Engineer: The target is a transcription antitermination protein from Halobacteriales, possibly just one domain of it: MNAADFLDGIRQEQQTELSRLGSSKSLYADTEGEMEEDAVLAAVADVFYHADSIFEDWADDADGAAADLLADAADLAGEQYGTVAGELDDHEPGDPSPLAEYLQGLDTDPERVAGVLGWALVVDNKIGQAVGFFVGQASPGTASTFRDVRGTVESLVDDAPDVLVDVCDSSDDEELAHDAAVGTVQAAYDDYFDTLEDLGVNPKPVC

The starting binder is a nanobody, numbered sequentially along its chain: QVQLVESGGGLVQPGRSLRLSCAASGYTVSSKTTAWYRQAPGKQRELVASIYFSGRTNYADSVKGRFTISRDNGKNTVYLQMNSLKPEDTAVYYCNVRSFDYWGQGTQVTVSS

Predicted complex (target, then binder):
């Protein structure tokens, strides 16, 4: 297994999904059509809140390089939750998203490390759109905050493939990792698609 | 390159059954969500059934209990089993993969006495 080839394969296979998850329609879906600063902050805070809990539980169960990555991911999610939620009054986290629910179903270290990669790819695209939103709102301080948040998420994209090389001992482990990374992106994309259809918006952007 | 080919449509009497097939090439059906849509003359295309990448299914209220979406990963094919067909099921049926921008050619289903 080659770390760069694994990452490139996921990006290529999921290119359309990831691109759409980084679109303005994705932010519209995440806020239930309430394209307002507080709604965007709340949506992003929820992403980090649920990830923090999931990654912390996984880190407690894991060993070696997997445990180290999962602990780092949990620390990142908790820190970024505090950063984003700190800009809100009285934030109450929502129920777990379909993305969070899919992650909760992953059991093995190859699946969970790949789940972190899939999560980071999705969130990197969503945060990229959030930066653009706050620039458009003339909120340069918040836009700068979200650029920093995005940078920390990108470190997981960089690190997780190397950890997968360490934790995958067989072709079966590699297949589980591949399916978990793909499944994580697909869970987010299906939520995007279902939410937009429920709102009466075409989920497939027109360039 | 990705292709979707619908088949299995035809003319049937009310109360009968048909099974539609959506043969896929250029991608793996289990890695993406596939849906069946239908369009009757003069109406908008409507969602009929979805099979999510996970295997979870969803149905429009008008077909629940009568239609079953499934897939065969070995044949890279998605199916729509349509039981207890009614005249209002008459339409062109299309399969579509949620991440792709194109549609198959469709297959005509006509339910008439």
């Amino acid at each position: 297994m080659n770390a760069a080839d694994f990452l490139d394969g996921i990006r290529q296979e999921q290119q359309t999904e990831l691109s759409r998850l980084g679109s303005s329609k994705s932010l519209y879906a995440d806020t239930e059509g309430e394209m307002e600063e507080d709604a965007v902050l709340a949506a992003v805070a929820d992403v980090f809140y649920h990830a923090d809990s999931i990654f912390e539980d996984w880190a407690d169960d894991a060993d070696g390089a997997a445990a180290d990555l999962l602990a780092d991911a949990a620390d990142l999610a908790g820190e970024q939750y505090g950063t984003v939620a700190g800009e809100l009054d009285d934030h109450e986290p929502g129920d777990p998203s379909p993305l969070a629910e899919y992650l909760q179903g992953l059991d093995t270290d190859p699946e969970r490390v790949a789940g972190v990669l899939g999560w980071a790819l999705v969130v990197d695209n969503k945060i990229g759109q959030a930066v653009g939103f706050f620039v458009g709102q003339a909120s340069p301080g918040t836009a700068s905050t979200f650029r920093d948040v995005r940078g920390t998420v990108e470190s997981l994209v960089d690190d997780a493939p190397d950890v997968l090389v360490d934790v995958c001992d067989s072709s079966d482990d590699e297949e589980l990792a591949h399916d978990a990374a793909v499944g994580t992106v697909q869970a987010a994309y299906d939520d995007y698609f279902d939410t937009l259809e429920d709102l009466g918006v075409n989920p497939k952007p027109v360039c | 390159q990705v292709q979707l080919v619908e088949s299995g449509g035809g003319l049937v009497q009310p109360g009968r059954s048909l099974r539609l097939s959506c043969a896929a090439s250029g991608y793996t059906v289990s890695s993406k969500t596939t849906a069946w849509y239908r369009q009757a003359p003069g109406k908008q295309r409507e969602l009929v059934a979805s099979i999510y990448f996970s295997g979870r299914t969803n149905y429009a209220d008008s077909v629940k209990g009568r239609f079953t979406i499934s897939r065969d990963n070995g044949k890279n094919t998605v199916y729509l089993q349509m039981n207890s067909l009614k005249p209002e099921d008459t339409a062109v049926y299309y399969c579509n993969v949620r991440s792709f921008d194109y549609w198959g050619q469709g297959t005509q289903v006509t339910v008439s006495s």

Where does it sit?

Analyst: Against a largely helical surface, rich in acidic residues. The site includes the target's Glu13 to Arg20, Tyr102, the stretch from Val182 to Glu197, and Lys204 in a loop. All structures and binding effects here are computed estimates, untested by experiment.

Engineer: What does Y52A/F100S do, in CDR2 and CDR3?

Analyst: It ranks worse than the start, our working design. Binder Tyr52 lies against the target's Asp190 and Asp194 and hydrogen-bonds to the latter, while Phe100 bonds through its backbone to target Lys204. The mutant's placement is uncertain, so its contacts are unknown. Losing the tyrosine is a plausible cause, but the edits aren't separated.

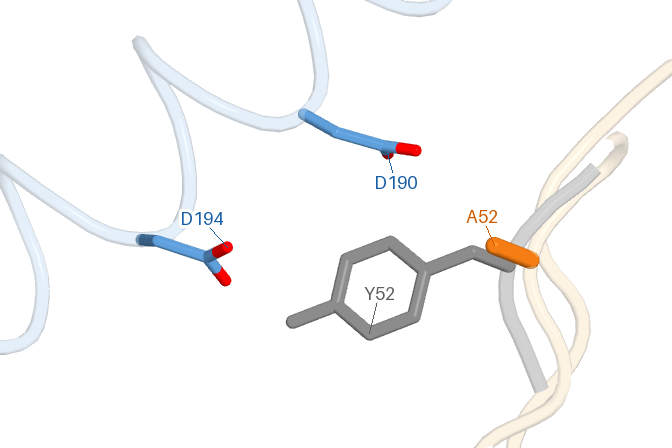
Y52A beside target Asp190 and Asp194, with the old side chain gray, the new one orange and target residues blue. In every panel, a dashed line is a polar contact in that particular model; the text goes by what most predictions agree on, which may be fewer bonds.

Engineer: And T33K/R98I, in CDR1 and CDR3?

Analyst: That ranks far worse, with no dependable pose. Binder Thr33 hydrogen-bonds to target Asp190. Arg98 forms salt bridges with the target's Asp190 and Asp194, rests against Phe193, and bonds through its backbone to Arg20 and Tyr189. Isoleucine cannot make salt bridges, and a lysine at 33 may be poorly placed to replace them.

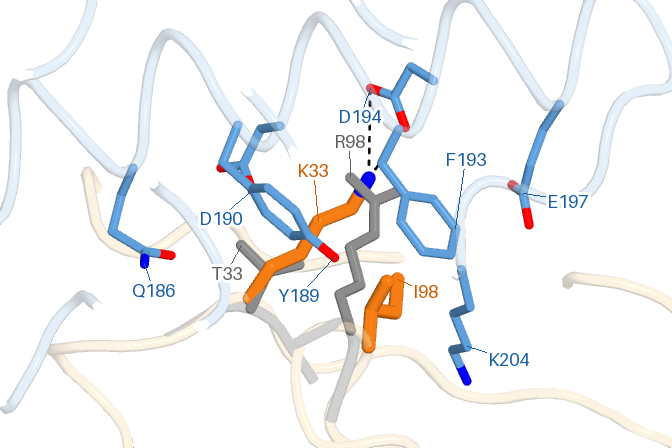
R98I and T33K near target Tyr189, Asp190, Phe193 and Asp194.

Engineer: What about F53Y, in CDR2?

Analyst: It is predicted to impair binding. Binder Phe53 nestles against the target's Tyr102, Gly183, Gln186 and Ala187. The tyrosine can't be placed reliably, but I infer that this fairly nonpolar patch lacks room or a partner for its hydroxyl.

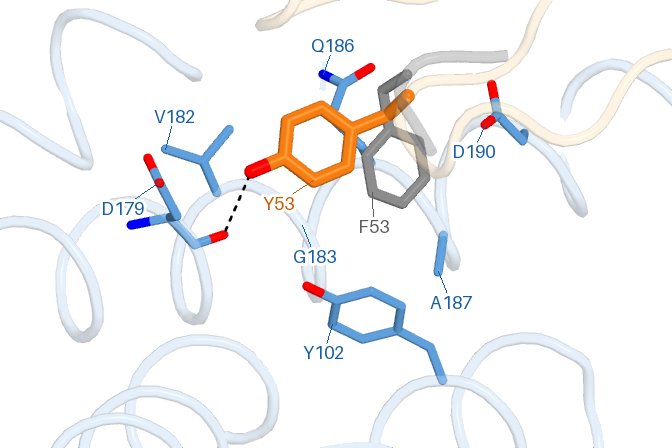
F53Y among target Tyr102, Gly183, Gln186 and Ala187.

Engineer: How does Y52G fare?

Analyst: It underperforms badly in silico, and its position on the target is unresolved. Glycine has neither the ring that covers target Asp190 and Asp194 nor the hydroxyl to bond with Asp194. It may also loosen CDR2.

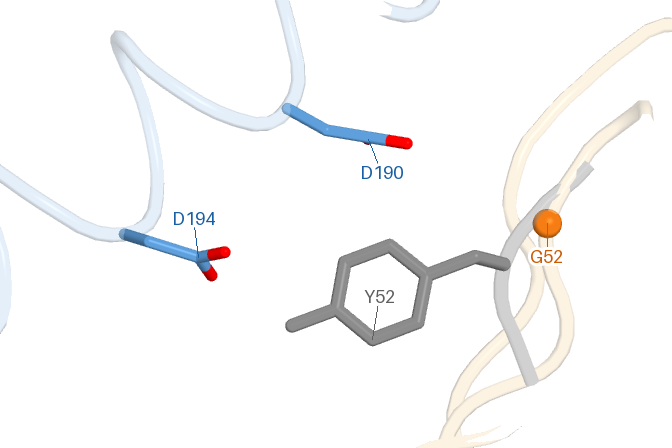
Y52G beside target Asp190 and Asp194.

Engineer: And F53Y/R98L?

Analyst: This mutant ranks worse, without a trustworthy pose. It adds the hydroxyl at the patch by target Ala187 and removes the charge that pairs with Asp190 and Asp194. F53Y already underperforms alone, so the leucine's share is unclear.

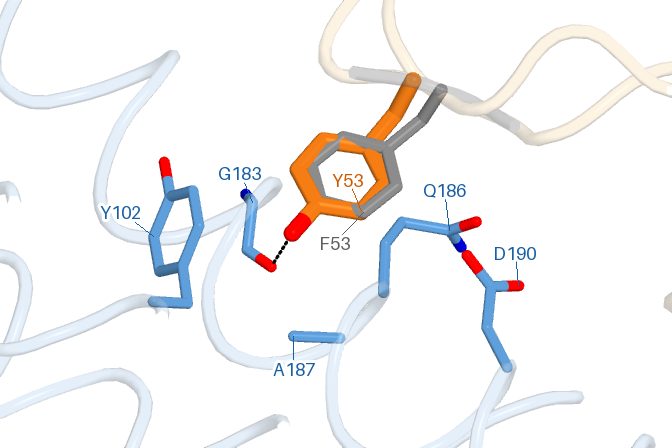
F53Y near target Tyr102, Gly183, Gln186, Ala187 and Asp190.

Engineer: What happens with V97T/S99R, both in CDR3?

Analyst: The pair is predicted to impair binding severely. Binder Val97 only grazes target Lys204, whereas Ser99 fits against the target's Thr16, Glu17 and Tyr189 and hydrogen-bonds to Glu17. No clear pose emerges. Arginine could complement that glutamate, but may be too long here, and the threonine could also contribute.

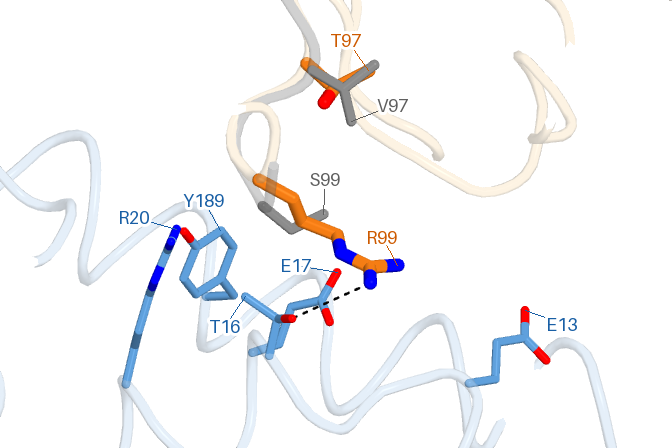
S99R and V97T with target Thr16, Glu17, Arg20 and Tyr189.

Engineer: How about Y52F/F100Y?

Analyst: It ranks worse. Phenylalanine at 52 keeps the ring but lacks the hydroxyl for target Asp194, while tyrosine at 100 alters a residue that holds target Lys204 by its backbone. That suggests the hydroxyl at 52 matters, though paired edits and an uncertain pose leave it unproven.

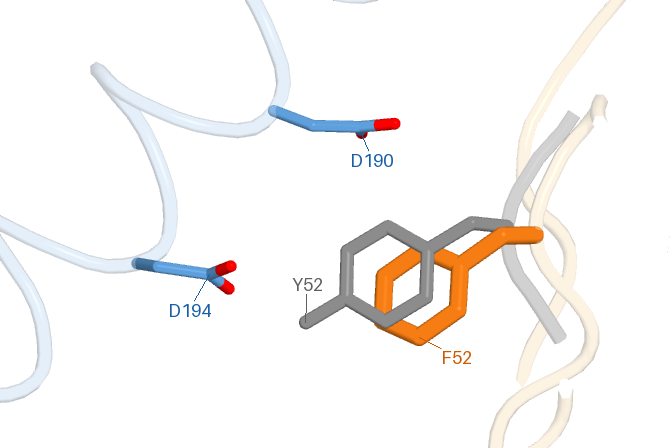
Y52F beside target Asp190 and Asp194.

Engineer: And R98F/S99H?

Analyst: In silico it underperforms by a wide margin and isn't placed convincingly. Phenylalanine might lie against target Phe193, but cannot replace the arginine's salt bridges to Asp190 and Asp194. Histidine also puts a rigid ring where serine fits beside target Thr16 and Glu17. Either could be responsible.

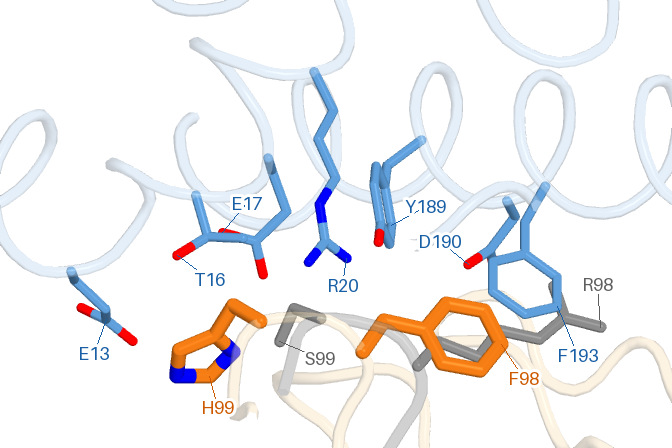
S99H and R98F near target Thr16, Glu17, Tyr189, Asp190 and Phe193.

Engineer: What does K32N/F53W give, in CDR1 and CDR2?

Analyst: A far worse rank, with the new contacts unresolved. Binder Lys32 forms a salt bridge with target Glu17 and a hydrogen bond to the backbone of Glu13. Asparagine is shorter and uncharged, and tryptophan may overfill the patch around target Gly183 and Ala187.

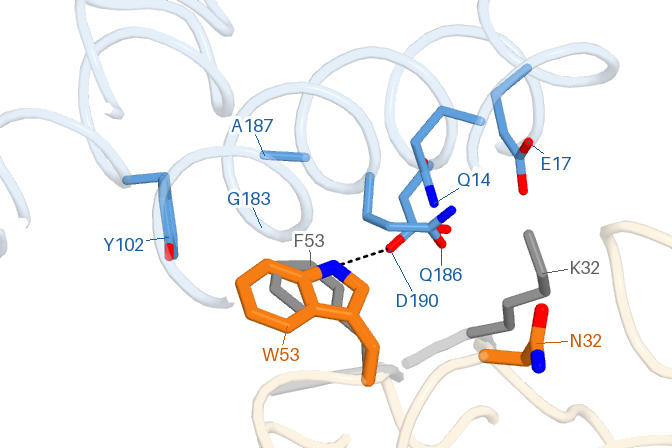
F53W and K32N with target Glu17, Tyr102, Gly183, Gln186 and Ala187.

Engineer: And K32H/R98L?

Analyst: It is predicted to impair binding greatly, and the pose is unreliable. Histidine is mostly neutral and leucine is nonpolar, so the binder probably loses its salt bridges both to target Glu17 and to Asp190 and Asp194.

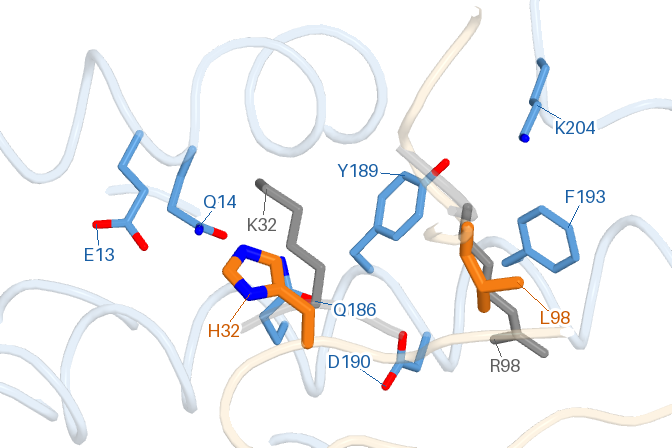
R98L and K32H near target Glu13, Tyr189, Asp190 and Phe193.

Engineer: What about S99N?

Analyst: It outperforms the start in silico and becomes the working design. Asn99 still lies against target Thr16 and Glu17, but loses serine's hydrogen bond to Glu17 and its contact with Tyr189. Meanwhile binder Arg98 gains packing against target Tyr189, and binder Lys32 against target Gln186. A modestly larger polar residue may help its neighbours settle, outweighing the lost bond.

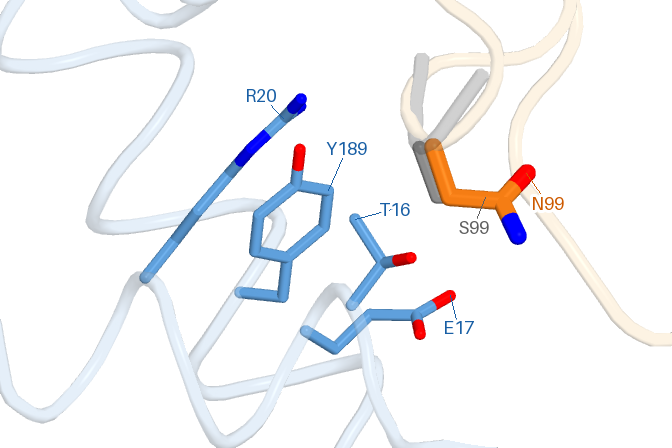
S99N with target Thr16, Glu17, Arg20 and Tyr189.

Engineer: From there, how does F53S/N99Y do?

Analyst: It ranks far below the working design and has no credible pose. Serine is too small to cover the patch by target Tyr102 and Ala187 as phenylalanine does, while tyrosine may be too bulky for asparagine's place beside target Thr16 and Glu17.

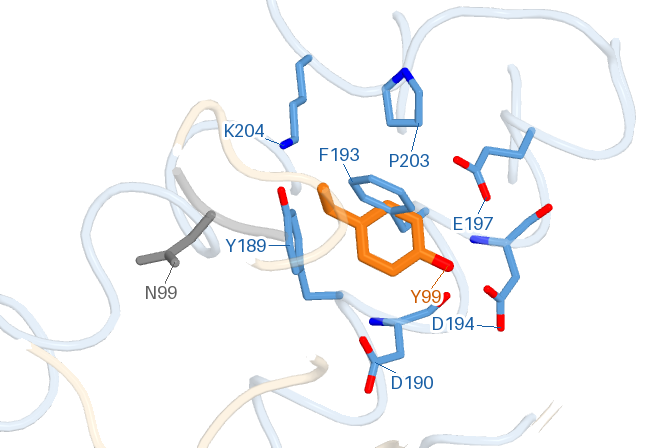
N99Y laid onto the earlier design's pose, with target Tyr189, Asp190, Phe193, Asp194 and Lys204.

Engineer: And F53R/D101E, in CDR2 and CDR3?

Analyst: That underperforms heavily in silico, with its placement in doubt. Arginine brings charge to the patch that Phe53 covers. Binder Asp101 forms a salt bridge with target Arg20, and glutamate keeps the charge but lengthens the reach. I suspect the arginine more, though neither edit is isolated.

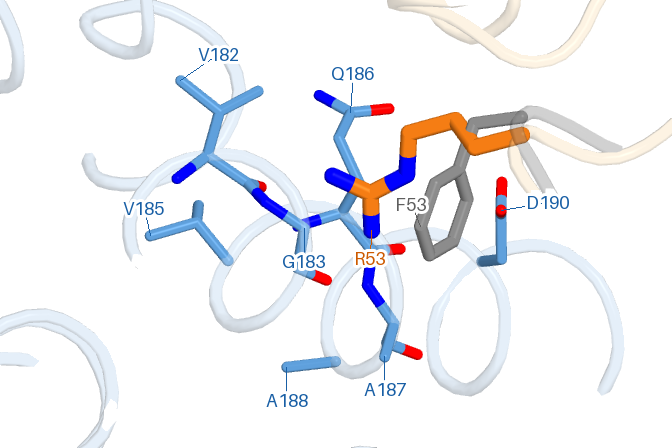
F53R laid onto the earlier design's pose, with target Val182, Gly183, Gln186, Ala187 and Asp190.

Engineer: What comes of K32R/F100L?

Analyst: It ranks about level, and the working design stays. Arg32 keeps the bonds to target Glu13 and Glu17 but loses the packing against Gln186, and binder Asn99 loses its contact with target Glu17. Leu100 retains the backbone bond to target Lys204. Both replacements seem tolerated, although opposing effects could cancel.

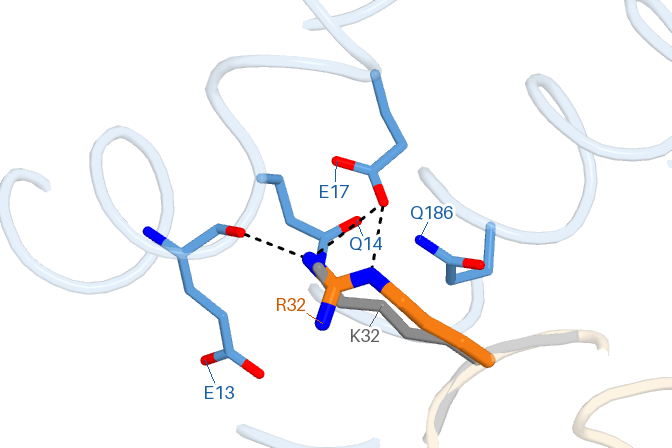
K32R with target Glu13, Gln14, Glu17 and Gln186.

Engineer: And S31N, in CDR1?

Analyst: The mutant ranks far worse, with no reliable pose. Binder Ser31 only brushes the target's Glu13, Val182 and Gln186, so its contacts don't explain so large a drop. Asparagine may crowd that edge or reshape CDR1.

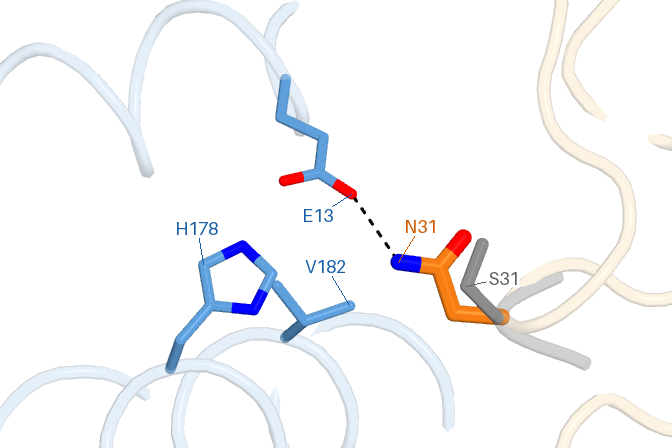
S31N near target Glu13, His178 and Val182.

Engineer: How about S54D/F100L, in CDR2 and CDR3?

Analyst: It is predicted to improve binding substantially and becomes the working design. Neither serine nor aspartate at 54 makes a lasting target contact, and Leu100 keeps phenylalanine's backbone bond to target Lys204, so the contacts don't account for the gain. F100L brings no net gain alongside K32R, which hints at a role for Asp54, perhaps in shaping CDR2. Neither edit appears alone, so the credit belongs to the pair.

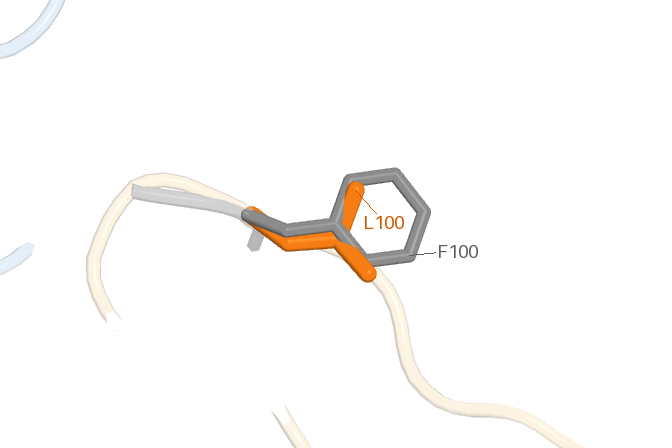
F100L, with no target residue close enough to be drawn.

Engineer: Which design is best overall?

Analyst: The one carrying S54D/S99N/F100L: QVQLVESGGGLVQPGRSLRLSCAASGYTVSSKTTAWYRQAPGKQRELVASIYFDGRTNYADSVKGRFTISRDNGKNTVYLQMNSLKPEDTAVYYCNVRNLDYWGQGTQVTVSS

It ranks far better than the start, with moderate confidence in its predicted interface.

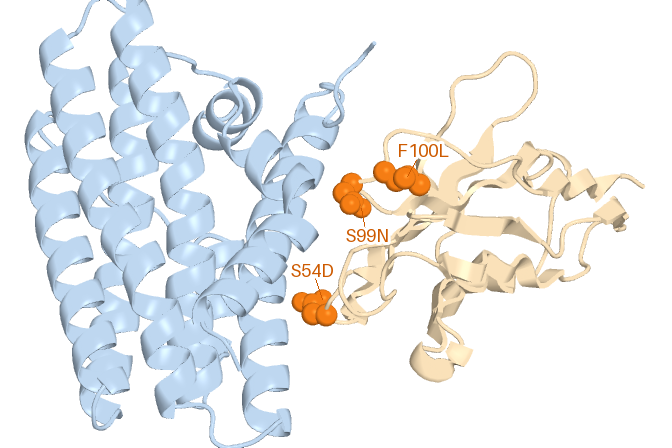
The final complex, target pale blue and binder pale orange, with side chains that differ from the start as orange spheres.

Engineer: So what does this target want from a binder?

Analyst: The predictions favor long, positive side chains facing its acidic residues: lysine, or perhaps arginine, at binder position 32 for target Glu17, and arginine at 98 for Asp190 and Asp194. Binder Thr33 and Tyr52 add hydrogen bonds to those aspartates, and Phe53 covers the patch around target Gly183 and Ala187. In CDR3, a compact polar residue suits 99, with asparagine preferred to serine. Binder Asp101 pairs with target Arg20, while Asn96 and the backbone at 100 hold target Lys204. Asp54 and Leu100 are favored together.

The predictions argue against shrinking Tyr52, adding a hydroxyl at 53, or putting asparagine at 31. On the less certain evidence of paired edits, they also disfavor removing the charge at 32 or 98, other replacements of Phe53, and bulky side chains at 99.